# Reading the interface of a minibinder for RidA

A proline in a loop near the N-terminus of the target, the enamine deaminase RidA from Actinomycetes, offered a small, rigid, nonpolar surface to a 65-residue minibinder. All structures and binding effects described here, however plausible, were computed and never measured.

Target: MLVAKINERLSDIPGVAPGFGYAHAVTTSNGLAFVSGQIAVDADGNLVGANDLAAQTRQALTNLQNVLHALGADWTDLVKLTWFVTDTSGLQDLRDVRDEFLRPALGDQPNPASSLVQVAGLFRPEFLVEVEAVVAVGESGR

Starting binder: NNEKLTFKFKSGGRQTISKSRLESMSDRRLKRLVEYLLENVKSPEDREKAEKAYEYILEERRKAA

Structure prediction before any mutation:
């Protein structure tokens, strides 16, 4: 019987503020990684882009990119993105920034699976967006 | 057989990676991870550790080809 096991817990990602009480990514023996939601803080934990969805999206994706690189992965390894936003008006700013990151890496390949939901609030009121990911990081079995 | 390698970063903190994960990675992913480690590890010893792991895996793949 095959049982998925935890391989690594990555808490320290160069360029990304440390998580308080969580790992930034956890890998499994089945070849998947689960990446914790990234928000618009820089490496020192300071908010980037007050009241600016595009700037916050860019910082969150920069953080996600650093986590991907720590996994030996890149945007082509994304299985799914899940977006949490506090306001759905103006989502085109989020989509434009997403495409700045994804299109160069993916070219003509389809985007990963994606969900976007509006929530009542994030960790603090000034955060407008959070993004988490599931990432392919190896082959299961062989 | 799940021996682990630990790498300490210039920024503080560390990453521990199992040898089985390294061995399961495609050439592309392995190269990216090793480049990431070489850029971020603090000590010459950890840089050498990353290089030796990379060279070992590539040699084993070459023998199996």
């Amino acid at each position: 019987m095959l049982v998925a096991k935890i391989n690594e817990r990555l808490s320290d990602i160069p360029g990304v503020a440390p998580g308080f009480g969580y790992a930034h990514a956890v890998t499994t023996s089945n070849g998947l990684a689960f990446v914790s939601g990234q928000i618009a803080v820089d490496a020192d934990g300071n908010l980037v882009g007050a009241n600016d969805l595009a700037a916050q999206t860019r910082q969150a994706l920069t953080n996600l990119q650093n986590v991907l690189h720590a996994l030996g992965a890149d945007w082509t390894d994304l299985v799914k993105l899940t977006w949490f936003v506090t306001d759905t008006s103006g989502l085109q700013d989020l989509r434009d920034v997403r495409d700045e990151f994804l299109r160069p890496a993916l070219g003509d390949q389809p985007n990963p699976a994606s969900s976007l939901v509006q929530v009542a609030g994030l960790f603090r009121p000034e955060f407008l967006v959070e993004v988490e990911a599931v990432v392919a990081v190896g082959e299961s079995g062989r | 057989n799940n021996e682990k390698l630990t790498f300490k970063f210039k920024s503080g903190g560390r990453q521990t990676i199992s040898k089985s994960r390294l061995e399961s990675m495609s050439d592309r992913r392995l190269k990216r991870l090793v480049e990431y480690l070489l850029e971020n590890v603090k000590s010459p010893e950890d840089r050498e550790k990353a290089e030796k792991a990379y060279e070992y895996i590539l040699e084993e793949r070459r023998k199996a080809a």

That proline, target P14, met binder F9, Y36 and N40. The binder's second strand formed backbone hydrogen bonds with target E8 and D12, while its second helix crossed target H69, A70 and G72 and reached the acidic D74 and D77. Every substitution below was made in the binder.

## The second helix and the strands

Binding was evaluated for I17A+R32S, which was predicted to hurt it badly. Binder R32 had lain against target G72 and formed a salt bridge with D74, whereas strand residue I17 only grazed target E8. The mutant could not be placed reliably. Serine has neither the reach nor the charge for that bridge, a plausible cause, though I17A may have contributed.

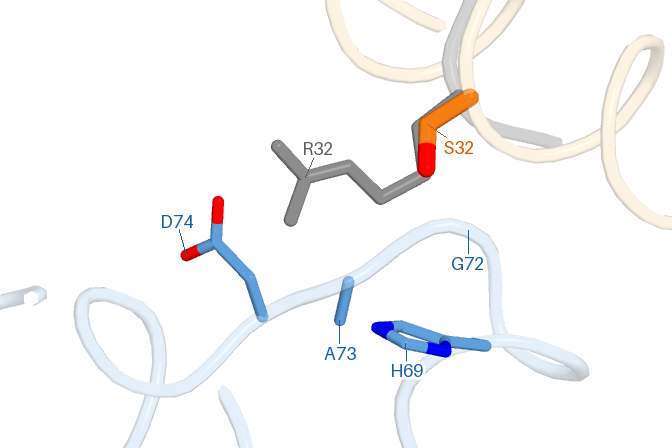
R32S beside target G72 and D74, with the old side chain gray, the new one orange and target residues blue. Only one of the repeated predictions is pictured each time, with dashes for its possible hydrogen bonds; some don't hold up in repeat predictions, and the text doesn't count them.

Predicted affinity after F9V+L33V stood below that of the best design so far, still the starting one. Binder F9 had rested on target P14, and L33 had brushed target H69, A70 and G72. No dependable complex emerged. Valine shortens both side chains and suits helices less well than leucine, so either change could have mattered.

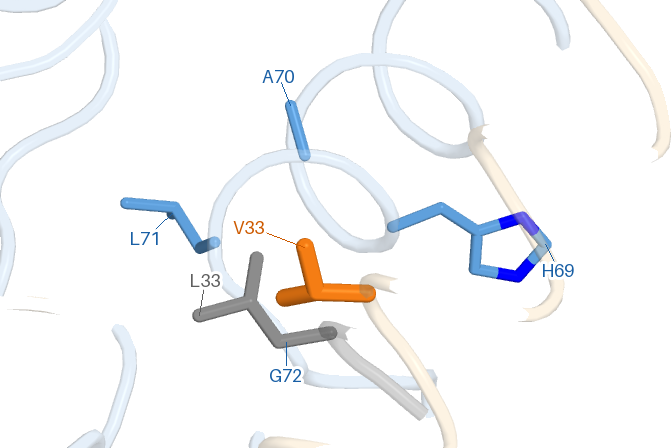
L33V near target H69, A70 and G72.

On the prediction, F9S+R29H would make binding weaker. Besides the ring on target P14, it removed a helix arginine that touched target G72 and V137, paired with D77 and hydrogen-bonded to the A136 backbone. The mutant's position was uncertain, but a shorter, mostly neutral histidine seemed unlikely to do all that.

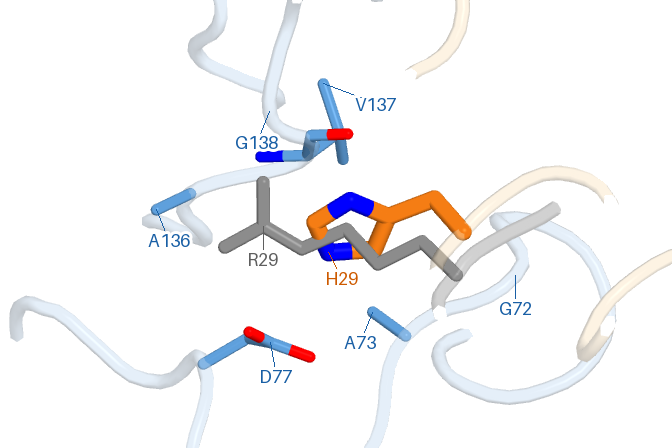
R29H among target G72, D77, A136 and V137.

F9Y+I17V also hurt modelled binding. Tyrosine preserved the kind of ring that had met target P14, and valine trimmed a residue only marginally in contact with target E8. Even so, no reliable binding mode appeared, and the old contacts did not explain why.

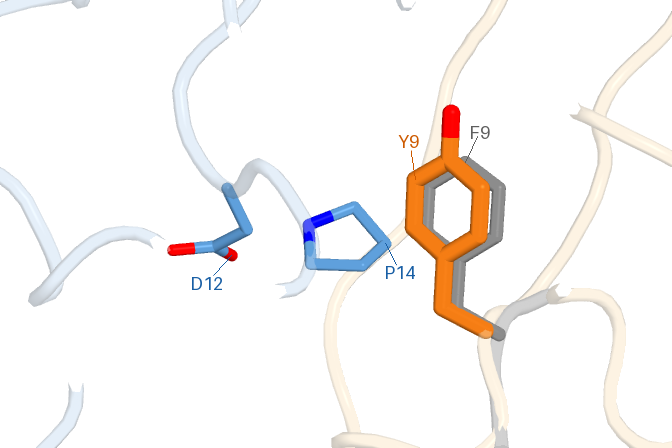
F9Y beside target D12 and P14.

With T16Y+M25R, computed affinity fell below that of the starting design. Binder T16 on the second strand had skimmed target E8, and loop residue M25 had skimmed target L71 and G72. Added bulk or charge might have disturbed these margins, but with no trustworthy complex the cause remained open.

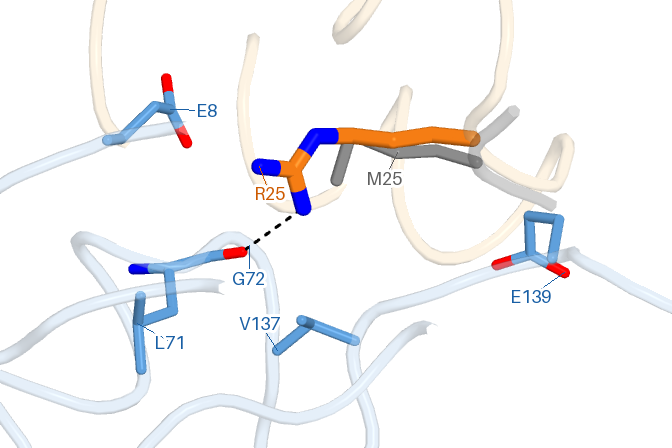
M25R near target L71, G72 and E139.

R32S+L33V would make binding much weaker, by the prediction. It removed the salt bridge to target D74 and shortened the neighboring leucine by target G72, leaving the binder without a settled position. Both mutants carrying R32S had now fared very poorly, which implicated that substitution without isolating it.

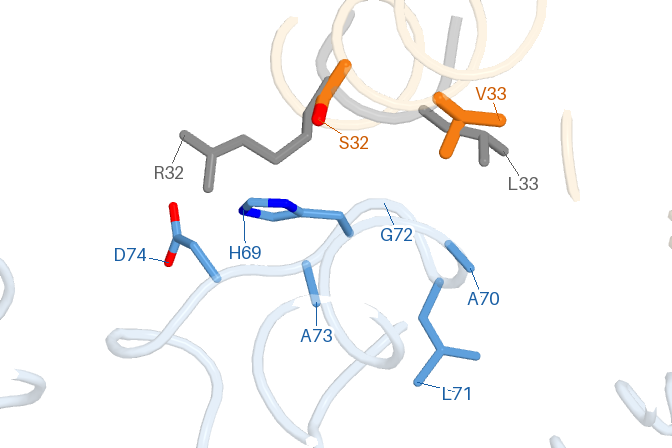
R32S+L33V facing target H69, G72 and D74.

## Around the target's proline and helix

Q15R+Y36E proved very harmful to predicted binding. On the strand, binder Q15 had touched target L10 and hydrogen-bonded to the A70 backbone. On the helix, Y36 had spanned target P14, H69 and A70. The mutant found no convincing placement, perhaps because a charged glutamate covers this largely nonpolar patch poorly.

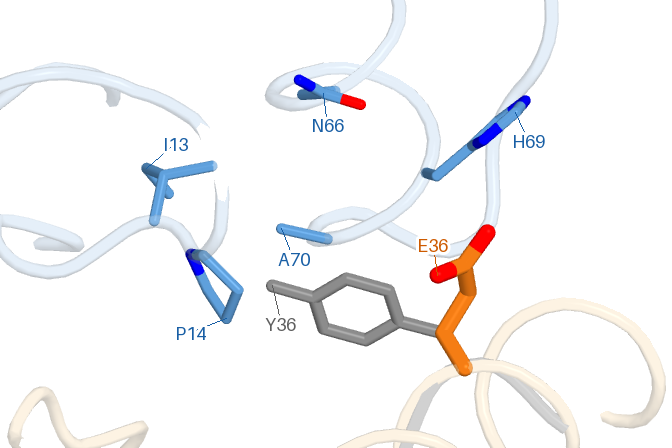
Y36E, laid onto the earlier design's pose, near target P14, H69 and A70.

Expected affinity after I17D+R21H was lower than that of the best design so far. Binder R21, in the first helix, had formed a salt bridge with target E8 and a hydrogen bond to the L71 backbone. The new geometry was unresolved, but swapping this arginine out while putting aspartate near target E8 could have introduced repulsion.

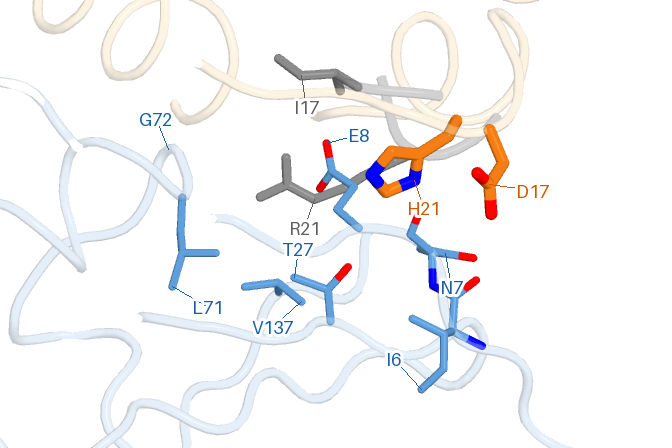
I17D+R21H near target E8, T27 and L71.

The prediction had F9Y+N40H making binding stronger, and this mutant became the best design so far. Both new rings rested on target P14, as their predecessors had, and aromatic faces generally suit proline. Elsewhere, binder K4 gained a hydrogen bond to the target N7 backbone, I17 settled against target E8, and R21 reached target T27. F9Y had fared worse alongside I17V, so its partner seemed to matter, though neither substitution was tested alone.

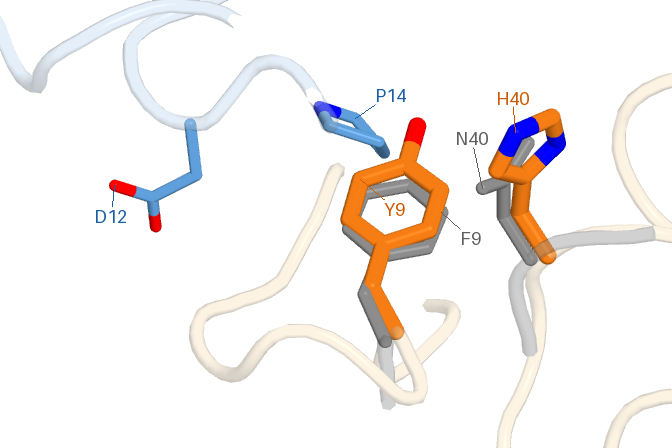
F9Y+N40H beside target D12 and P14.

Evaluated on this new background, L33N+Y36Q severely impaired computed binding. Binder L33 now lay against target G72, and Y36 still covered target P14, H69 and A70. With polar amides in both places, no credible complex formed, consistent with a need for nonpolar surface on this face of the helix.

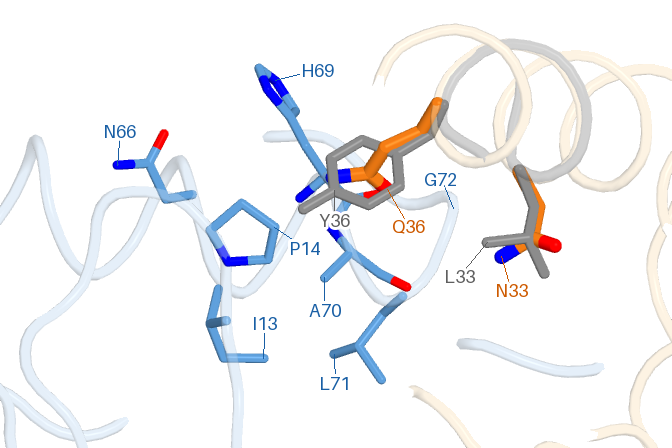
L33N+Y36Q, laid onto the earlier design's pose, facing target P14, H69, A70 and G72.

## The periphery and the middle of the second helix

Predicted affinity after N1S+M25L stood about level with that of the best design so far, which was retained. Binder position 1 made no lasting contact either way. M25 had grazed target L71, G72, V137 and E139, while L25 grazed V137 and G138, and binder R21 lost touch with target V137. These peripheral contacts apparently mattered little.

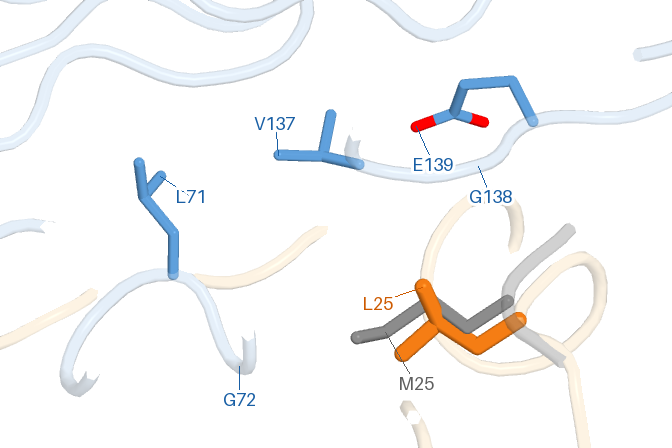
M25L near target V137, G138 and E139.

L33F+R61L would make binding far weaker, the modelling indicated. Binder R61, in the third helix, had no persistent target contact, but L33 sat against target G72. The mutant could not be positioned with confidence. Glycine lets a partner approach the backbone closely, so phenylalanine may have been too bulky there.

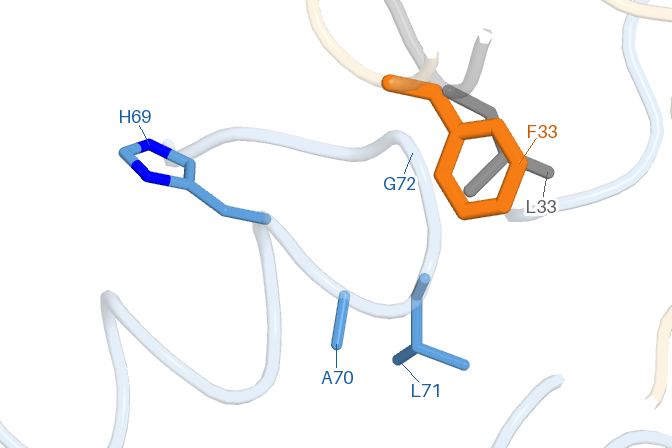
L33F against target H69 and G72.

Q15M+R61Y neither helped nor hurt predicted binding appreciably and was not kept. Binder M15 gave up glutamine's contact with target L10 and only brushed A70. Meanwhile binder Y61 reached target R142, and Y9 met target D12. Gains and losses may have cancelled, but position 61 evidently did not require arginine.

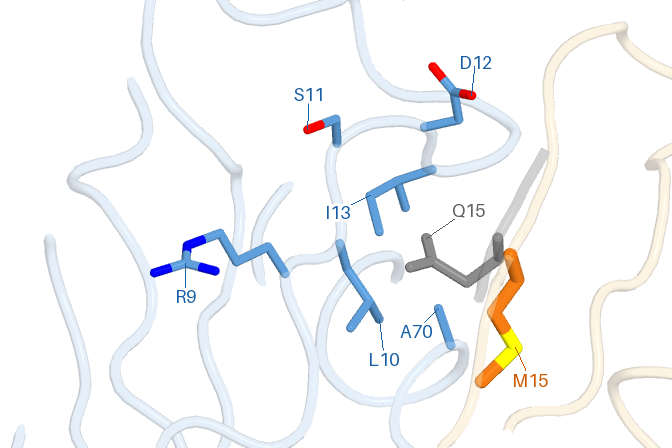
Q15M near target L10 and A70.

After L33E+R61H, modelled affinity stood far below that of the best design so far, and no reliable complex was found. Glutamate placed a charge where leucine had covered target G72, not far from the acidic D74. Since the distant binder position 61 had tolerated tyrosine, L33E was the likelier cause.

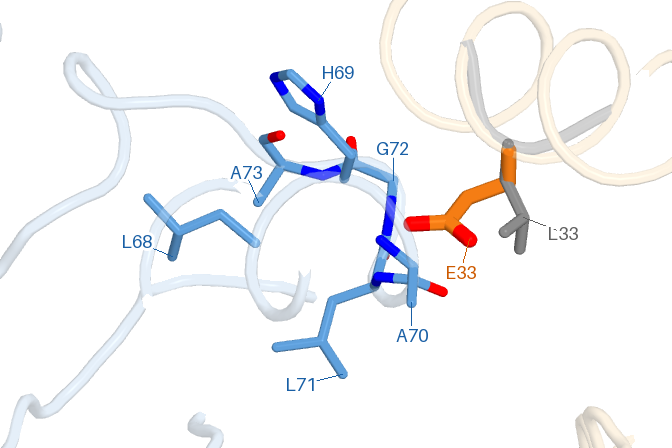
L33E, laid onto the earlier design's pose, near target H69, G72 and A73.

## The acidic patch and the edges of the site

On the prediction, S11E+R32K would strengthen binding, and both substitutions were carried forward. Binder loop residue S11 had scarcely reached target P14, whereas the longer E11 leaned against it. Binder K32 kept the target G72 contact and the D74 salt bridge, but lost arginine's contacts with A73 and D77 and its hydrogen bond to the G72 backbone. Binder Y9 also gained target D12. Fuller coverage of the proline loop may have helped, with lysine preserving the charge that serine had lacked.

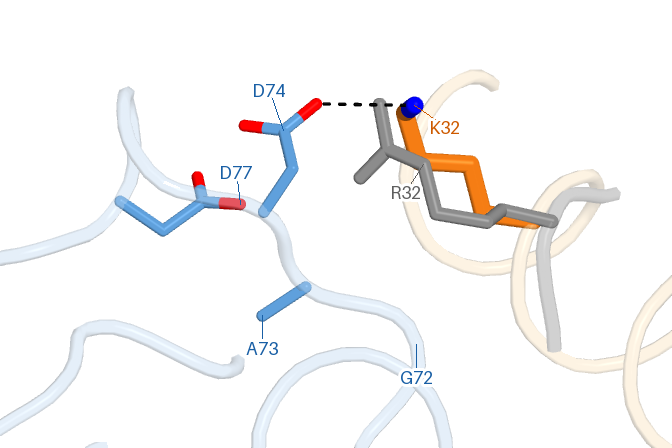
R32K beside target G72 and D74.

Y9F+R28K greatly hurt computed binding, although both changes were conservative. Binder F9 kept target P14 but lost D12. Helix residue R28 had formed salt bridges with target D74 and D77, while K28 held no stable contact. Binder R21, S24 and R29 also lost contacts with target T27, E139 and A136, respectively. Arginine's broad guanidinium may span these aspartates better than lysine can, though the lost tyrosine hydroxyl could share responsibility.

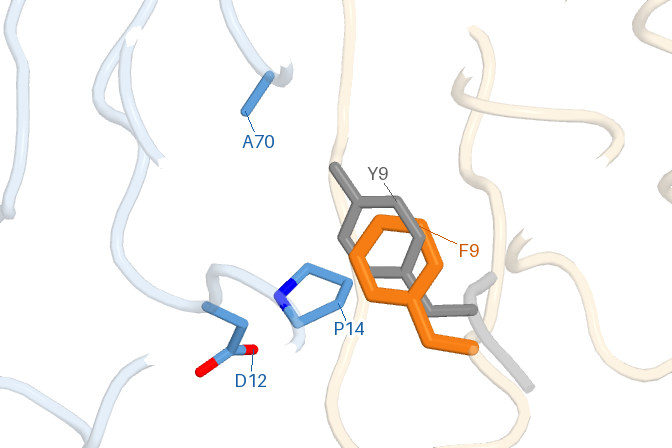
Y9F near target D12 and P14.

Predicted affinity after Q15R+R21L stood far above that of the best design so far, and this mutant took its place. Binder R15 kept glutamine's contacts with target L10 and the A70 backbone and added a salt bridge to E8. Binder L21 lay against target N7 and E8, giving up arginine's E8 bridge and its T27 and L71 contacts. In effect, the charge partner for target E8 had moved to the binder's strand.

The binder also shifted. Its R28 gained a hydrogen bond to target T76, and its R29 engaged target G72 and the L71 backbone while losing the D77 bridge. Backbone hydrogen bonds from binder S18 to target E8 and binder S24 to target E139 disappeared. The gain belonged to the pair, but it suggested that Y36E had driven the earlier loss with Q15R.

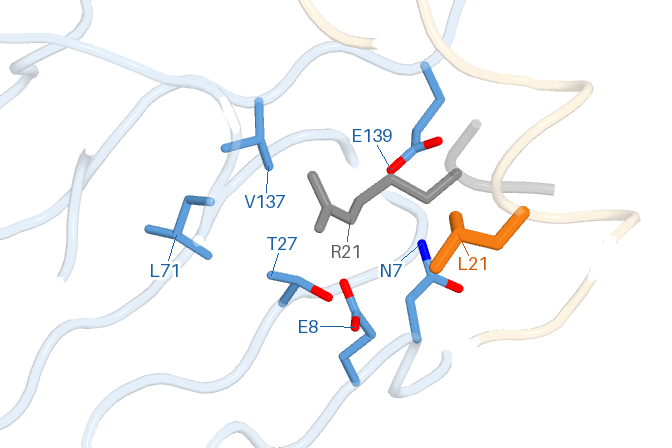
R21L beside target N7 and E8.

R15M+R29F was then evaluated and sharply reduced expected binding, leaving no dependable placement. Methionine could not keep the salt bridge to target E8 or the hydrogen bond to the A70 backbone. Phenylalanine might cover target G72 and V137 but could not hydrogen-bond to the L71 backbone. Methionine at binder position 15 had been tolerated earlier, though with R21 present to pair with target E8, so either substitution could have been responsible.

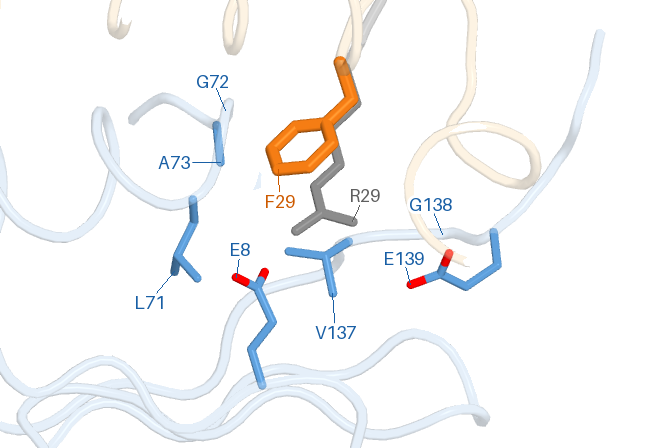
R29F, laid onto the earlier design's pose, near target L71, G72 and V137.

Modelled affinity after E11Y+E23L fell below that of the best design so far. Binder E11 had touched target P14, but Y11 made no sustained contact, and position 23 in the first helix stayed clear of the target either way. Losing the proline contact was the visible explanation, although an effect of E23L on the fold could not be excluded.

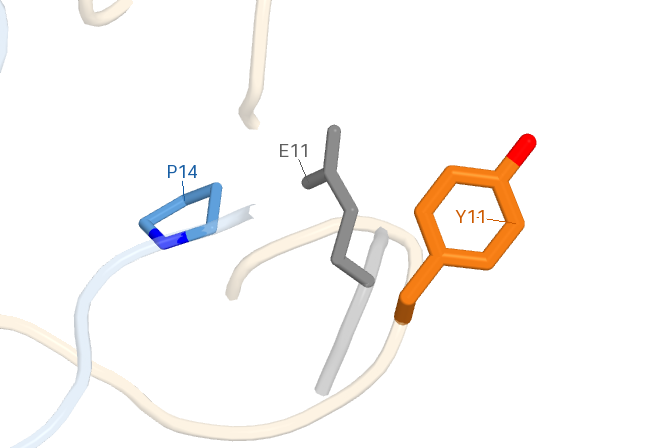
E11Y near target P14.

## The whole interface

The best design overall carried F9Y+S11E+Q15R+R21L+R32K+N40H. It was predicted to bind far better than the starting design, with a confidently modelled interface.

Final binder: NNEKLTFKYKEGGRRTISKSLLESMSDRRLKKLVEYLLEHVKSPEDREKAEKAYEYILEERRKAA

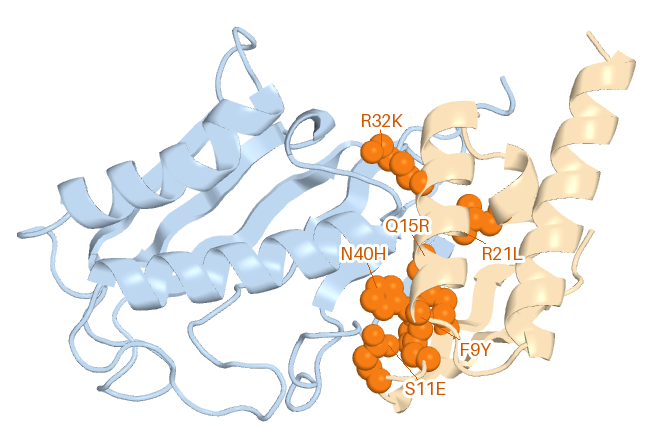
The final complex, with the target pale blue, the binder pale orange and side chains that differ from the start as orange spheres.

The predictions favored surrounding target P14 with rings at binder positions 9, 36 and 40, supported by glutamate at 11, with Y36 extending over target H69 and A70. Along the binder's strand, they favored arginine at 15 to pair with target E8, together with nonpolar I17 and L21 beside that glutamate and a backbone hydrogen bond from R14 to target D12. Target D74 and D77 were best met by binder R28, with a long positive side chain at 32 for D74. Binder R29 served the target L71 backbone, G72 and V137, while binder S24 hydrogen-bonded to the target's tail.

Because substitutions came in pairs, the cautions remained inferences. The predictions disfavored replacing binder L33 with anything tried, whether smaller, larger or polar. They also disfavored trading the Y36 ring for glutamate or glutamine, putting serine at 32 or tyrosine at 11, replacing R29, and assuming that lysine could stand in for arginine at 28.